The target is the DUF952 domain-containing protein from Pseudoalteromonas phenolica.

Target sequence: MKSAIYLILPRTQVADVLAQPFYITPSIESEGFIHACSELQIDYVVARFYEDKGPLALLKVDPDLITAEVKYEGATNNPELGLFPHIYGPLNTSAVVEVSELKYQ

Starting nanobody, numbered sequentially along the chain: EVQLLESGGGEVQPGGSLRLSCAASGFTFSDYAMSWYRQAPGKQREWVSMILKDGTTYYAESVKGRFTISRDNAKNTLYLQMSSLRAEDTAVYYCAKFKDTDWEWGDGAEFYWGQGTLVTVKP

Co-folded model of the target and the binder:
């Protein structure tokens, strides 16, 4: 069973995102993929990209339900974090199986 | 100034076809991904299709196999060929481009939008 993939969003965006059948981001245009993370990478991503972004939500994604190609790429200098999941194309929101709150704010 | 002007909407019978166009100006069209969105009455605007600058295409599942996105970079024009139209395809269709901003992973997406073109599929 593949490990879950996580998206991090401001809580104010969650309802609008999940109301759409697909989630897209500007990174599809600029980099070719949606940024996501594994469970162990959540704290790193929050600290690096979401500092002072207000209350956050965590969207748990089942990679077996994702219709786009997922590649594990990129890494930090911390080998325990591993490679990051990149979703190459729009993400079907039907693959989101859980929404929870992040406690960093 | 970025301008997006949609055309080609109209009334059509179920099973019919239409081709939408979006004339783009105010940016280097060939350098950017372009998208189609639609908004039915009383609903949120929803993503339909996207084409990247290298020609890679994506489609919402509801339109896959029926709609074809394409672009003509020499004419700065985005197209949506719609076929096998159904009543649920009735909507205002919008051409969209991501804004050139200091986009970061945590920021929400922002778009330039056209004014839209209405597609009505008769019952």
């Amino acid at each position: 069973m593949k490990s879950a993939i996580y998206l991090i969003l401001p809580r104010t965006q969650v309802a609008d995102v999940l109301a759409q059948p697909f989630y897209i981001t500007p990174s599809i245009e600029s980099e070719g993929f949606i940024h996501a993370c594994s469970e162990l990478q959540i704290d790193y991503v929050v600290a690096r990209f979401y500092e002072d972004k207000g209350p956050l939500a965590l969207l748990k994604v089942d990679p077996d339900l994702i219709t786009a190609e997922v590649k594990y790429e990129g890494a930090t200098n911390n080998p325990e974090l591993g490679l990051f999941p990149h979703i190459y194309g729009p993400l079907n929101t039907s693959a989101v199986v859980e929404v929870s709150e992040l406690k960093y704010q | 100034e970025v301008q997006l002007l949609e055309s080609g909407g109209g009334e059509v019978q179920p099973g019919g076809s239409l081709r939408l166009s979006c004339a783009a100006s105010g940016f280097t069209f060939s350098d950017y991904a372009m998208s189609w969105y639609r908004q039915a009455p009383g609903k949120q605007r929803e993503w339909v299709s996207m084409i990247l600058k290298d020609g890679t295409t994506y489609y919402a599942e509801s339109v896959k196999g029926r709609f074809t996105i394409s672009r003509d970079n020499a004419k700065n024009t985005l197209y949506l060929q719609m076929s096998s139209l159904r009543a649920e395809d009735t909507a205002v269709y919008y051409c969209a481009k991501f804004k050139d901003t200091d986009w970061e992973w945590g920021d929400g997406a922002e778009f330039y939008w056209g004014q839209g073109t209405l597609v009505t599929v008769k019952p």

Every structure and outcome here is a computed view of the interface, not a laboratory measurement.

## Variant 1

Is D107L an upgrade?

Result: No, it is a predicted downgrade, and the starting design remains the current lead. In the binder's CDR3, D107 only grazes target Q13. With leucine there, the complex cannot be modelled reliably. Losing so faint a contact does not explain this; the site may dislike a branched, nonpolar side chain.

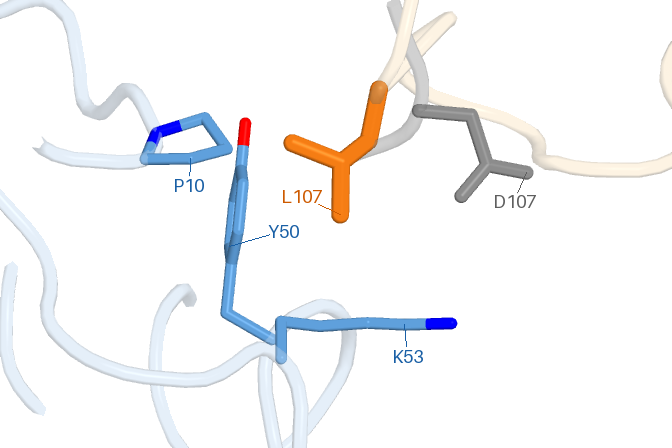
D107L is shown with target P10, Y50 and K53, with the old side chain in gray, the new one in orange and target residues in blue. Dashes in these pictures mark polar contacts in a single prediction; the discussion ignores those that don't recur across predictions.

## Variant 2

Before Y32S and F98Y go on the order sheet, do they hurt predicted binding?

Result: Yes, predicted binding suffers. Binder Y32 in CDR1 brushes target E29, while F98 in CDR3 rests against target I24, T25, P26 and E29. The variant has no dependable placement. A new hydroxyl at 98 may fit poorly, but its effect cannot be separated from the loss of the ring at 32.

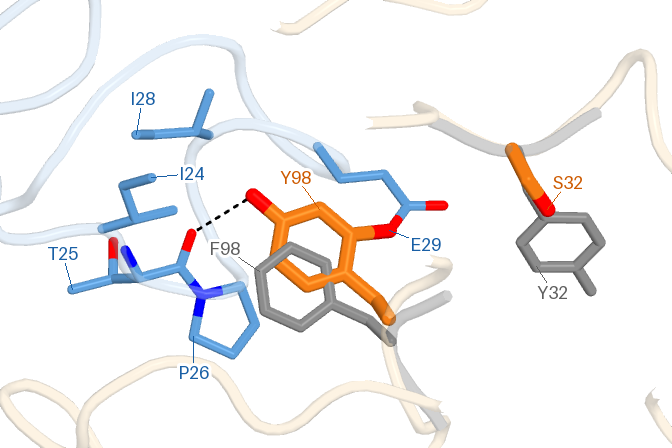
F98Y and Y32S are shown with target I24, T25, P26 and E29.

## Variant 3

Do A33K, M50F, W103F and W105M together tend to improve or spoil modelled binding?

Result: They tend to spoil it, and no convincing complex is predicted. In the current lead, binder A33 meets target E29, M50 meets target I24 and I28, and W103 meets target P26. Binder W105 nestles among target H35, A36, V45, F49 and Y50. Methionine may fill that pocket poorly, though any of the mutations could be responsible.

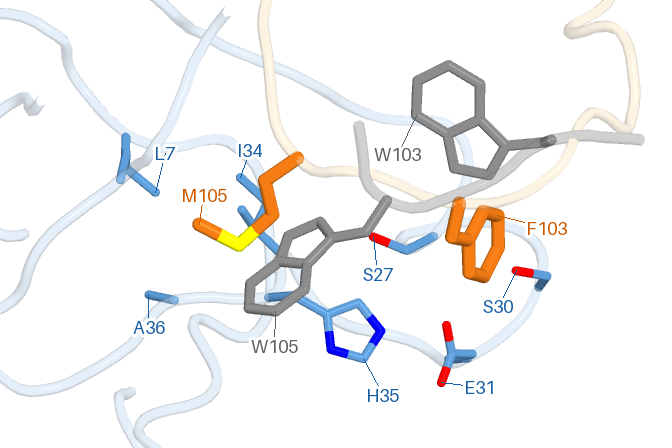
W105M and W103F are laid onto the earlier design's pose, with target S27, I34, H35 and A36.

## Variant 4

What happens if we go with L52T, Y58F, W103Y and D107A?

Result: Predicted binding gets weaker, and the binder's position becomes uncertain. In CDR2, L52 originally lies against target I28, and Y58 against target G89 and P90. In CDR3, W103 touches target P26 and D107 skims target Q13. Each replacement is smaller, so lost packing is a plausible cause.

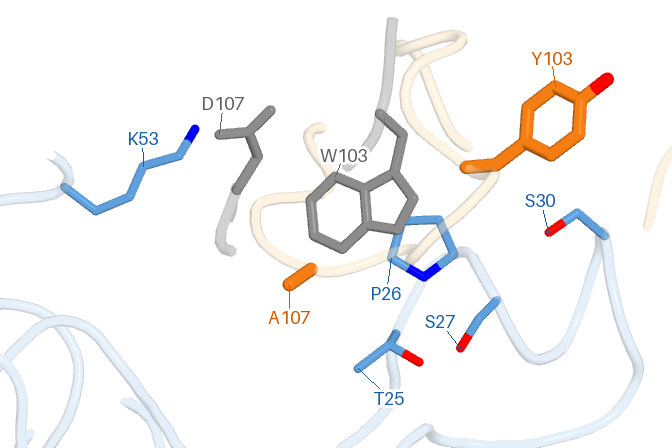
D107A and W103Y are laid onto the earlier design's pose, with target T25, P26, S27 and K53.

## Variant 5

Is the combination of A33K, Y58T, F98W and W105Q an upgrade?

Result: No, it is a computed downgrade, with no reliable bound structure. It adds bulk at binder 33 and 98, both beside target E29, and removes the ring at 58 that covers target G89 and P90. Polar glutamine at 105 also seems ill suited to target V45, F49 and Y50, but no single cause is isolated.

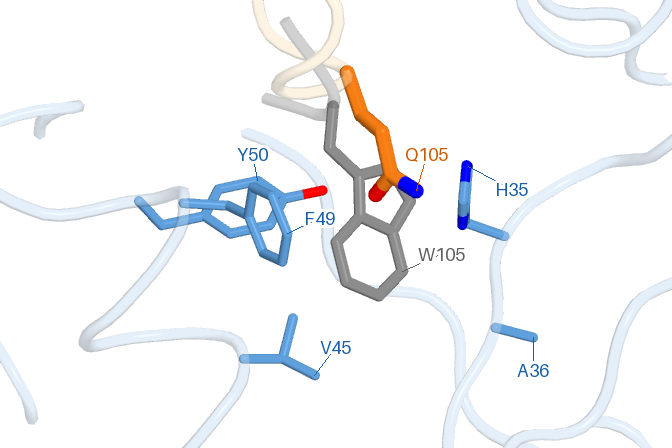
W105Q is laid onto the earlier design's pose, with target H35, A36, V45, F49 and Y50.

## Variant 6

Before we order W103Y, E104D, W105F and D107A together, are they expected to hurt binding?

Result: Yes, binding is expected to suffer. In the current lead, binder E104 forms a salt bridge with target K53, flanked by W103 on target P26 and W105 in its pocket, while D107 hardly reaches the target. The variant cannot be placed with confidence. A shorter acid and smaller rings may fall short of their partners.

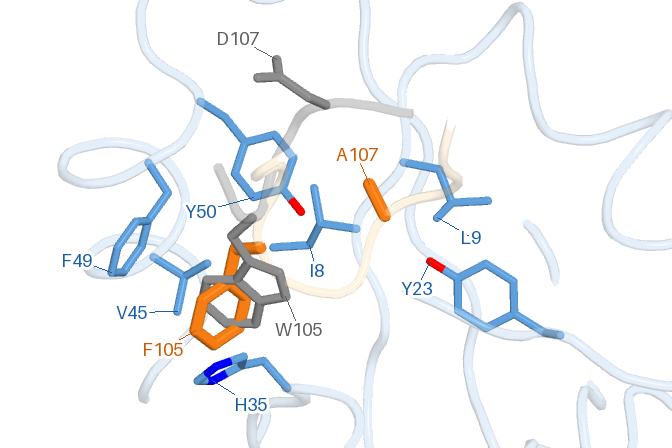
W105F and D107A are shown with target Y23, H35, V45, F49 and Y50.

## Variant 7

Do Y58W, W103D, D107A and G108F tend to improve or spoil predicted binding?

Result: They improve it greatly in the prediction, and this variant becomes the current lead. Binder W58 keeps target G89 and P90, extends to I28 and Y88, and hydrogen-bonds to the Y88 backbone, as suits a broad indole with an NH donor. Binder A107 makes a backbone hydrogen bond to target Y23, and F108 leans on target Q13, which the old 107 and 108 only grazed. Binder D103 gives up target P26 and finds no steady partner.

Elsewhere, binder T101 reaches target P26, E104 forms a salt bridge with target R48, and G106 pairs backbones with target S27. Binder W105 loses its backbone hydrogen bond to target Y50. The gain belongs to the set as a whole, and D107A has also appeared in losing combinations.

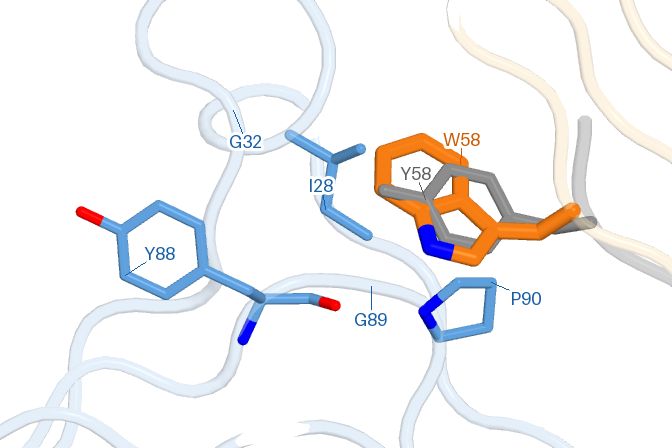
Y58W is shown with target I28, G32, Y88, G89 and P90.

## Variant 8

What happens if we add Y32F and F108L?

Result: Predicted binding improves, and both mutations join the current lead. Binder 108 shifts its packing from target Q13 to V17 and Y23, nonpolar surfaces that suit leucine. Binder F32 only brushes target E29, where tyrosine had settled more closely, and the bond between binder G106 and target S27 disappears. The leucine contacts may explain the gain, but neither mutation is tested alone.

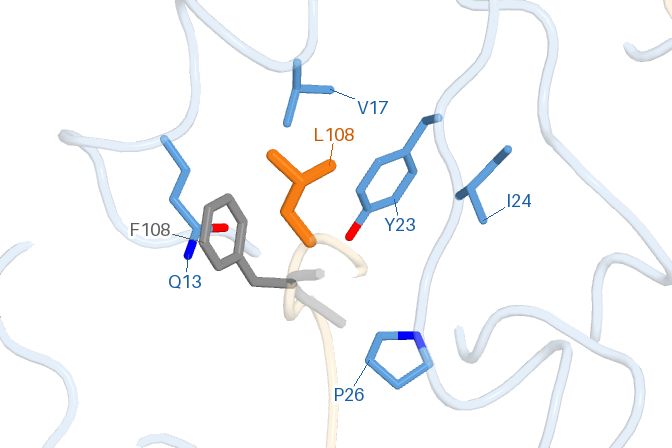
F108L is shown with target Q13, V17 and Y23.

## Variant 9

Is D103W an upgrade?

Result: Yes, it is a predicted upgrade and is carried forward. Binder D103 scarcely touches target P26, whereas the restored tryptophan lies against target P10, Y50 and K53. Binder L108 also gains a backbone hydrogen bond to target Q13. A large ring probably covers the proline, tyrosine and lysine surfaces better than a short acid can.

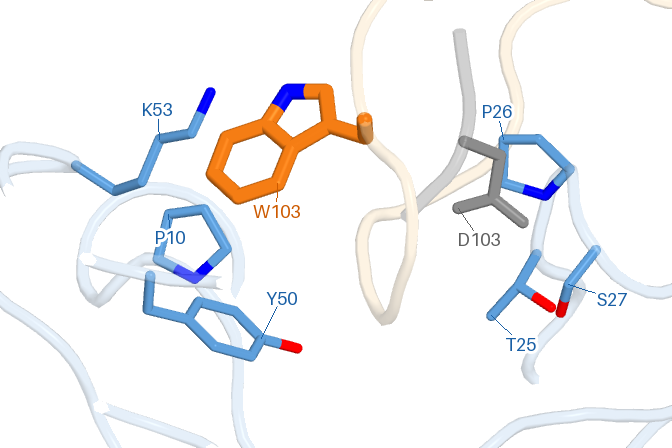
D103W is shown with target P10, P26, Y50 and K53.

## Variant 10

Before M50T and W105Y go on the order sheet, do they hurt modelled binding?

Result: Yes, modelled binding suffers badly, and no trustworthy complex emerges. Binder M50 in CDR2 spans target I24 and I28. Binder W105 hydrogen-bonds to target H35 and fills the pocket it forms with A36, V45, F49, Y50 and F84. Threonine has less reach than methionine, and tyrosine places its donor differently from tryptophan, so either could be costly.

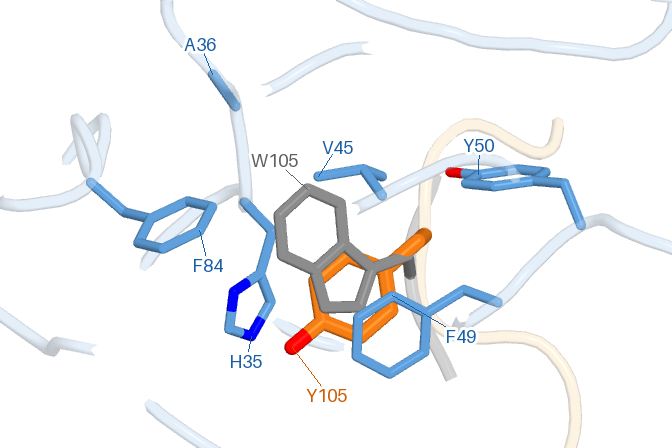
W105Y is shown with target H35, A36, V45, F49, Y50 and F84.

## Variant 11

Would L108Y and A109Y tend to improve or spoil computed binding?

Result: They spoil computed binding severely. Binder 108 leaves target Q13, V17 and Y23 for P10. Binder A109 pairs backbones with target I24 and fits against I24, T25 and P26, but tyrosine keeps only P26. Although binder F98 gains target T25, W58 loses target Y88 and T101 loses target P26. The bulky rings may displace CDR3.

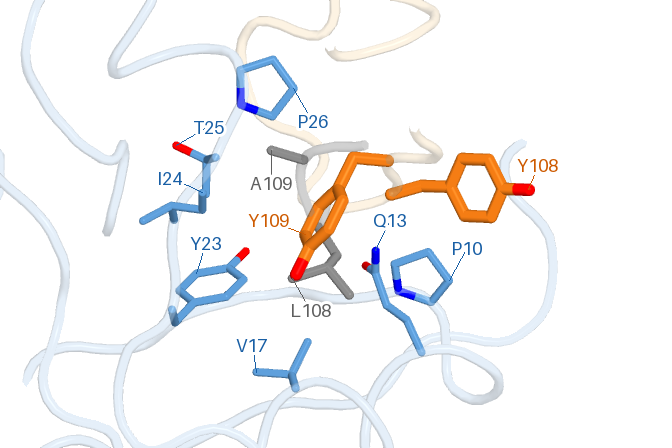
A109Y and L108Y are shown with target P10, V17, Y23, I24 and P26.

## Variant 12

What happens if we go with A107L?

Result: Predicted binding gets much weaker. Binder 107 trades its backbone hydrogen bond to target Y23 for contact with target P26. Nearby CDR3 residues gain interactions with target H35, Y50 and K53, but binder M50 and L52 both lose target I28, and T101 loses target P26. As in variant 1, leucine seems too bulky here.

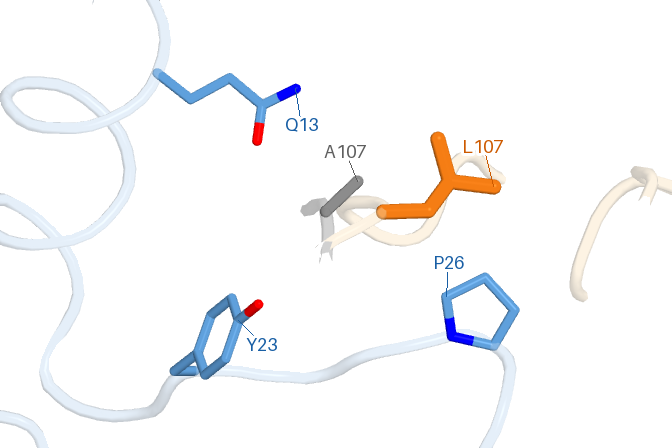
A107L is shown with target Q13, Y23 and P26.

## Variant 13

Is F98K with L108S an upgrade?

Result: No, it is a steep predicted downgrade that leaves the binding mode unresolved. Binder F98 covers target I24, P26 and E29, and L108 covers target V17 and Y23. Lysine could in principle pair with target E29, but losing nonpolar packing at these sites probably outweighs any such attraction.

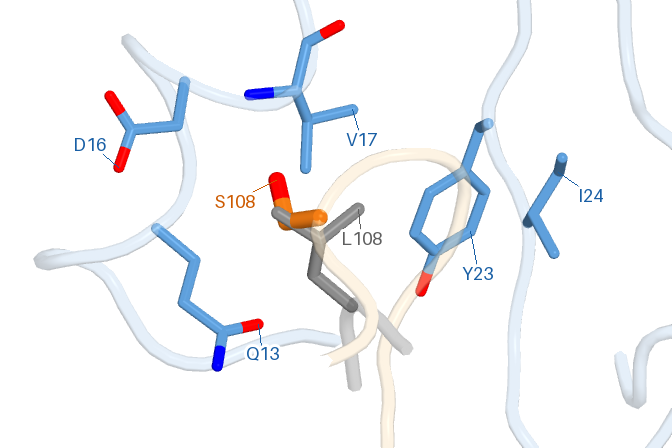
L108S is laid onto the earlier design's pose, with target Q13, D16, V17 and Y23.

## Variant 14

Before we order F98V, is it expected to hurt binding?

Result: Yes, expected binding suffers greatly. Binder V98 still touches target P26 and E29 but no longer reaches I24, and binder A33 loses its backbone hydrogen bond to target E29. This lone mutation suggests that being hydrophobic is not enough: the position needs phenylalanine's reach.

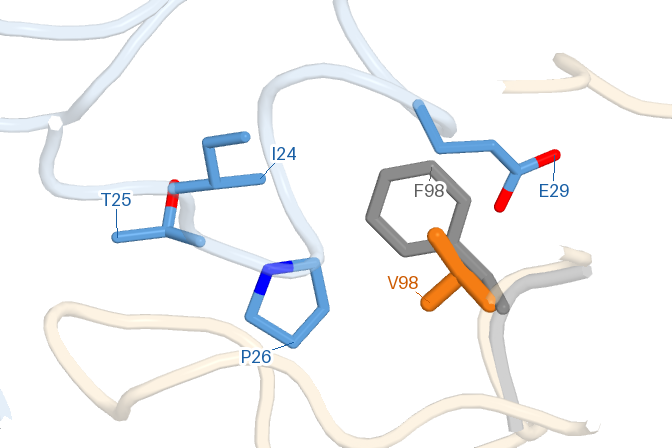
F98V is shown with target I24, T25, P26 and E29.

## Variant 15

Do F32L and G106L tend to improve or spoil predicted binding?

Result: They spoil predicted binding by a wide margin. Binder 32 grazes target E29 either way. Binder L106 gains target I8, H35 and Y50 as packing partners, and its backbone hydrogen bond moves from target Y50 to Y23. Binder W105 takes over the bond to Y50, but W103 loses target P10 and Y50, and M50 loses target I28. A side chain at 106 may make its contacts at its neighbours' expense, though F32L could contribute.

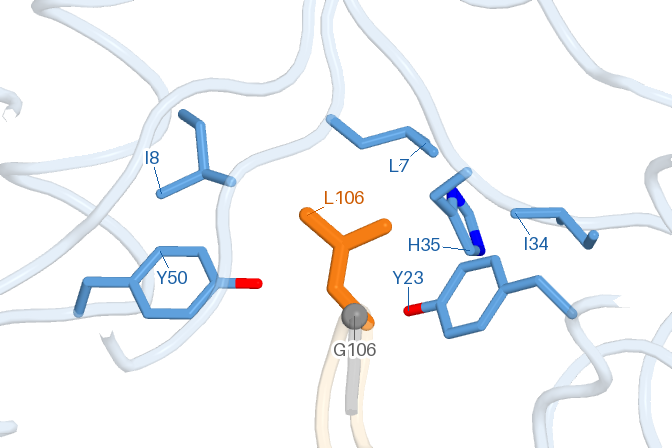
G106L is shown with target I8, Y23, H35 and Y50.

## Variant 16

What happens if we choose W58F and A109D?

Result: Modelled binding gets far weaker, with no credible arrangement of the complex. Phenylalanine at binder 58 lacks the NH that tryptophan offers the backbone of target Y88. Aspartate brings a charge to where binder A109 sits snugly against target I24, T25 and P26. Either could account for the drop.

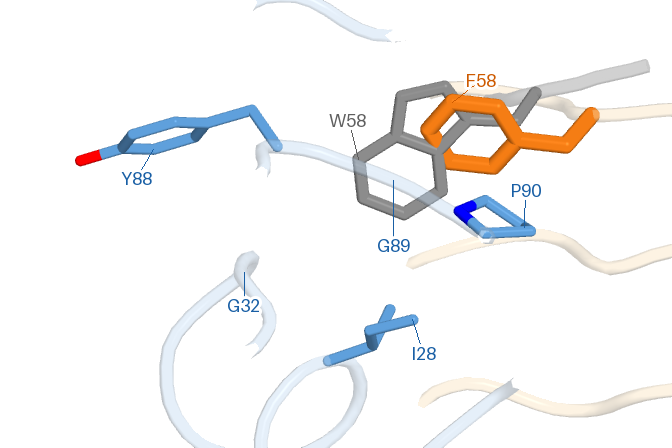
W58F is shown with target I28, G32, Y88, G89 and P90.

## Variant 17

Is the set A33L, F98W, W103Y and L108V an upgrade?

Result: No, it is a large predicted downgrade, and its contacts cannot be read reliably. Binder A33 and F98 both abut target E29, so enlarging them may cause crowding. Meanwhile, binder 103 shrinks beside target P10, Y50 and K53, as does 108 beside target V17 and Y23. Their separate effects are unknown.

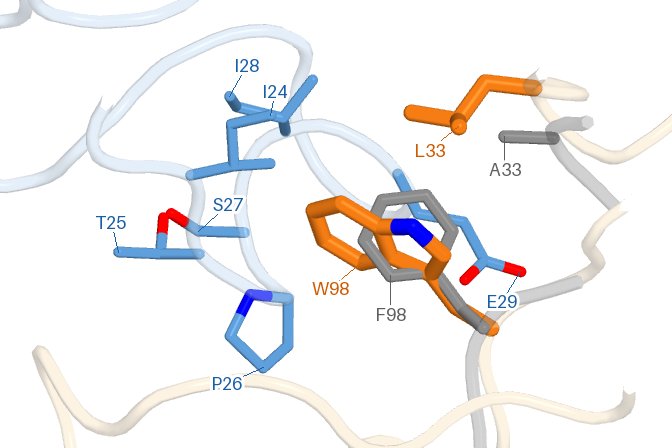
F98W and A33L are shown with target I24, P26, I28 and E29.

## Variant 18

Before L108D goes on the order sheet, does it hurt computed binding?

Result: Yes, computed binding suffers heavily. Binder D108 touches target Q13 but loses the backbone hydrogen bond to it, along with the packing against target V17 and Y23. Binder W103 moves from target P10 and Y50 to P26 and S27, T101 loses target P26, and F98 gains target T25. A charged group appears unable to anchor the loop on this nonpolar patch.

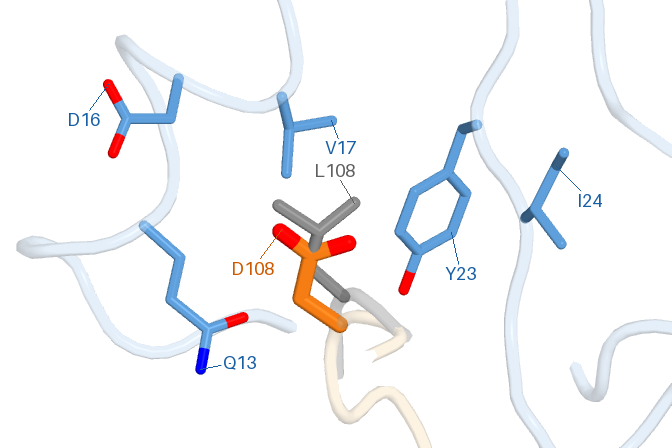
L108D is shown with target Q13, D16, V17 and Y23.

## Variant 19

Would W58F and A109Y tend to improve or spoil modelled binding?

Result: They sharply spoil modelled binding, leaving no well-defined complex. Binder 58 again loses the indole that bonds to target Y88, while tyrosine may crowd the backbone pairing between binder 109 and target I24. Each mutation has appeared in another losing pair, but neither is tested alone.

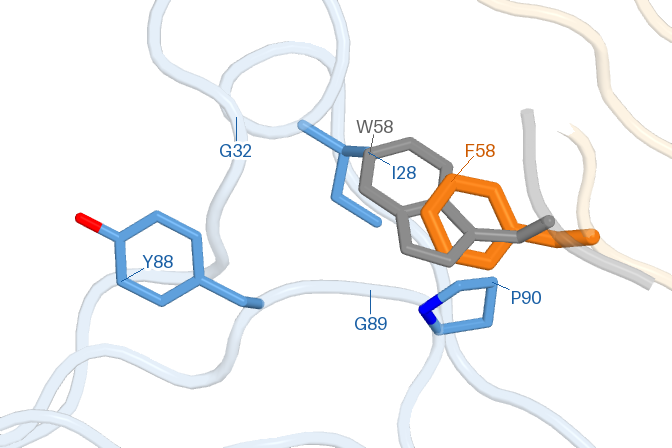
W58F is shown beside target I28, Y88, G89 and P90.

## What the predictions favor

The best design is variant 9, which differs from the start by Y32F, Y58W, D107A and G108L. It ranks far above the start, and its interface is predicted with confidence.

Final sequence: EVQLLESGGGEVQPGGSLRLSCAASGFTFSDFAMSWYRQAPGKQREWVSMILKDGTTWYAESVKGRFTISRDNAKNTLYLQMSSLRAEDTAVYYCAKFKDTDWEWGALAEFYWGQGTLVTVKP

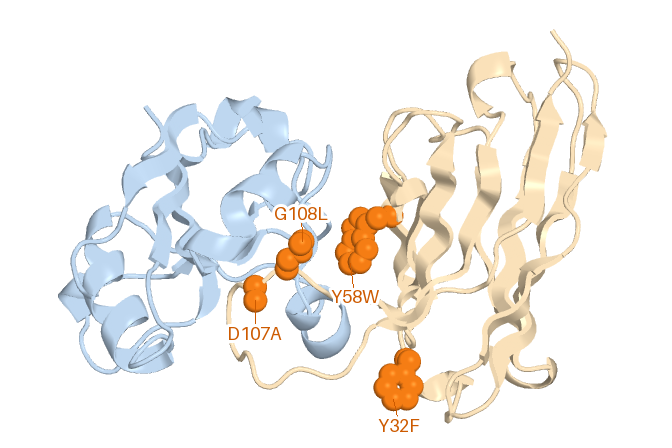
The whole final complex shows the target in pale blue, the binder in pale orange and the side chains that differ from the start as orange spheres.

The predictions favor large aromatic anchors on the binder: W105 in the pocket around target H35 and F49, W103 against target P10, Y50 and K53, W58 along target Y88 to P90, and F98 over target I24, P26 and E29. Aliphatic side chains complete the packing, with L108 on target V17 and Y23, and M50 and L52 on target I28. Framework W47 covers target F22, I24 and P90, though no variant tests it.

Between the anchors, the predictions favor small residues. Binder A33, G106, A107 and A109 make backbone hydrogen bonds to target E29, Y50, Y23 and I24, respectively. The clearest things to avoid, each tested alone, are leucine at 107, valine at 98, and aspartate at 103 or 108. Combined mutations also argue, less directly, against replacing W58 or W105 and against adding bulk at 33, 106 or 109.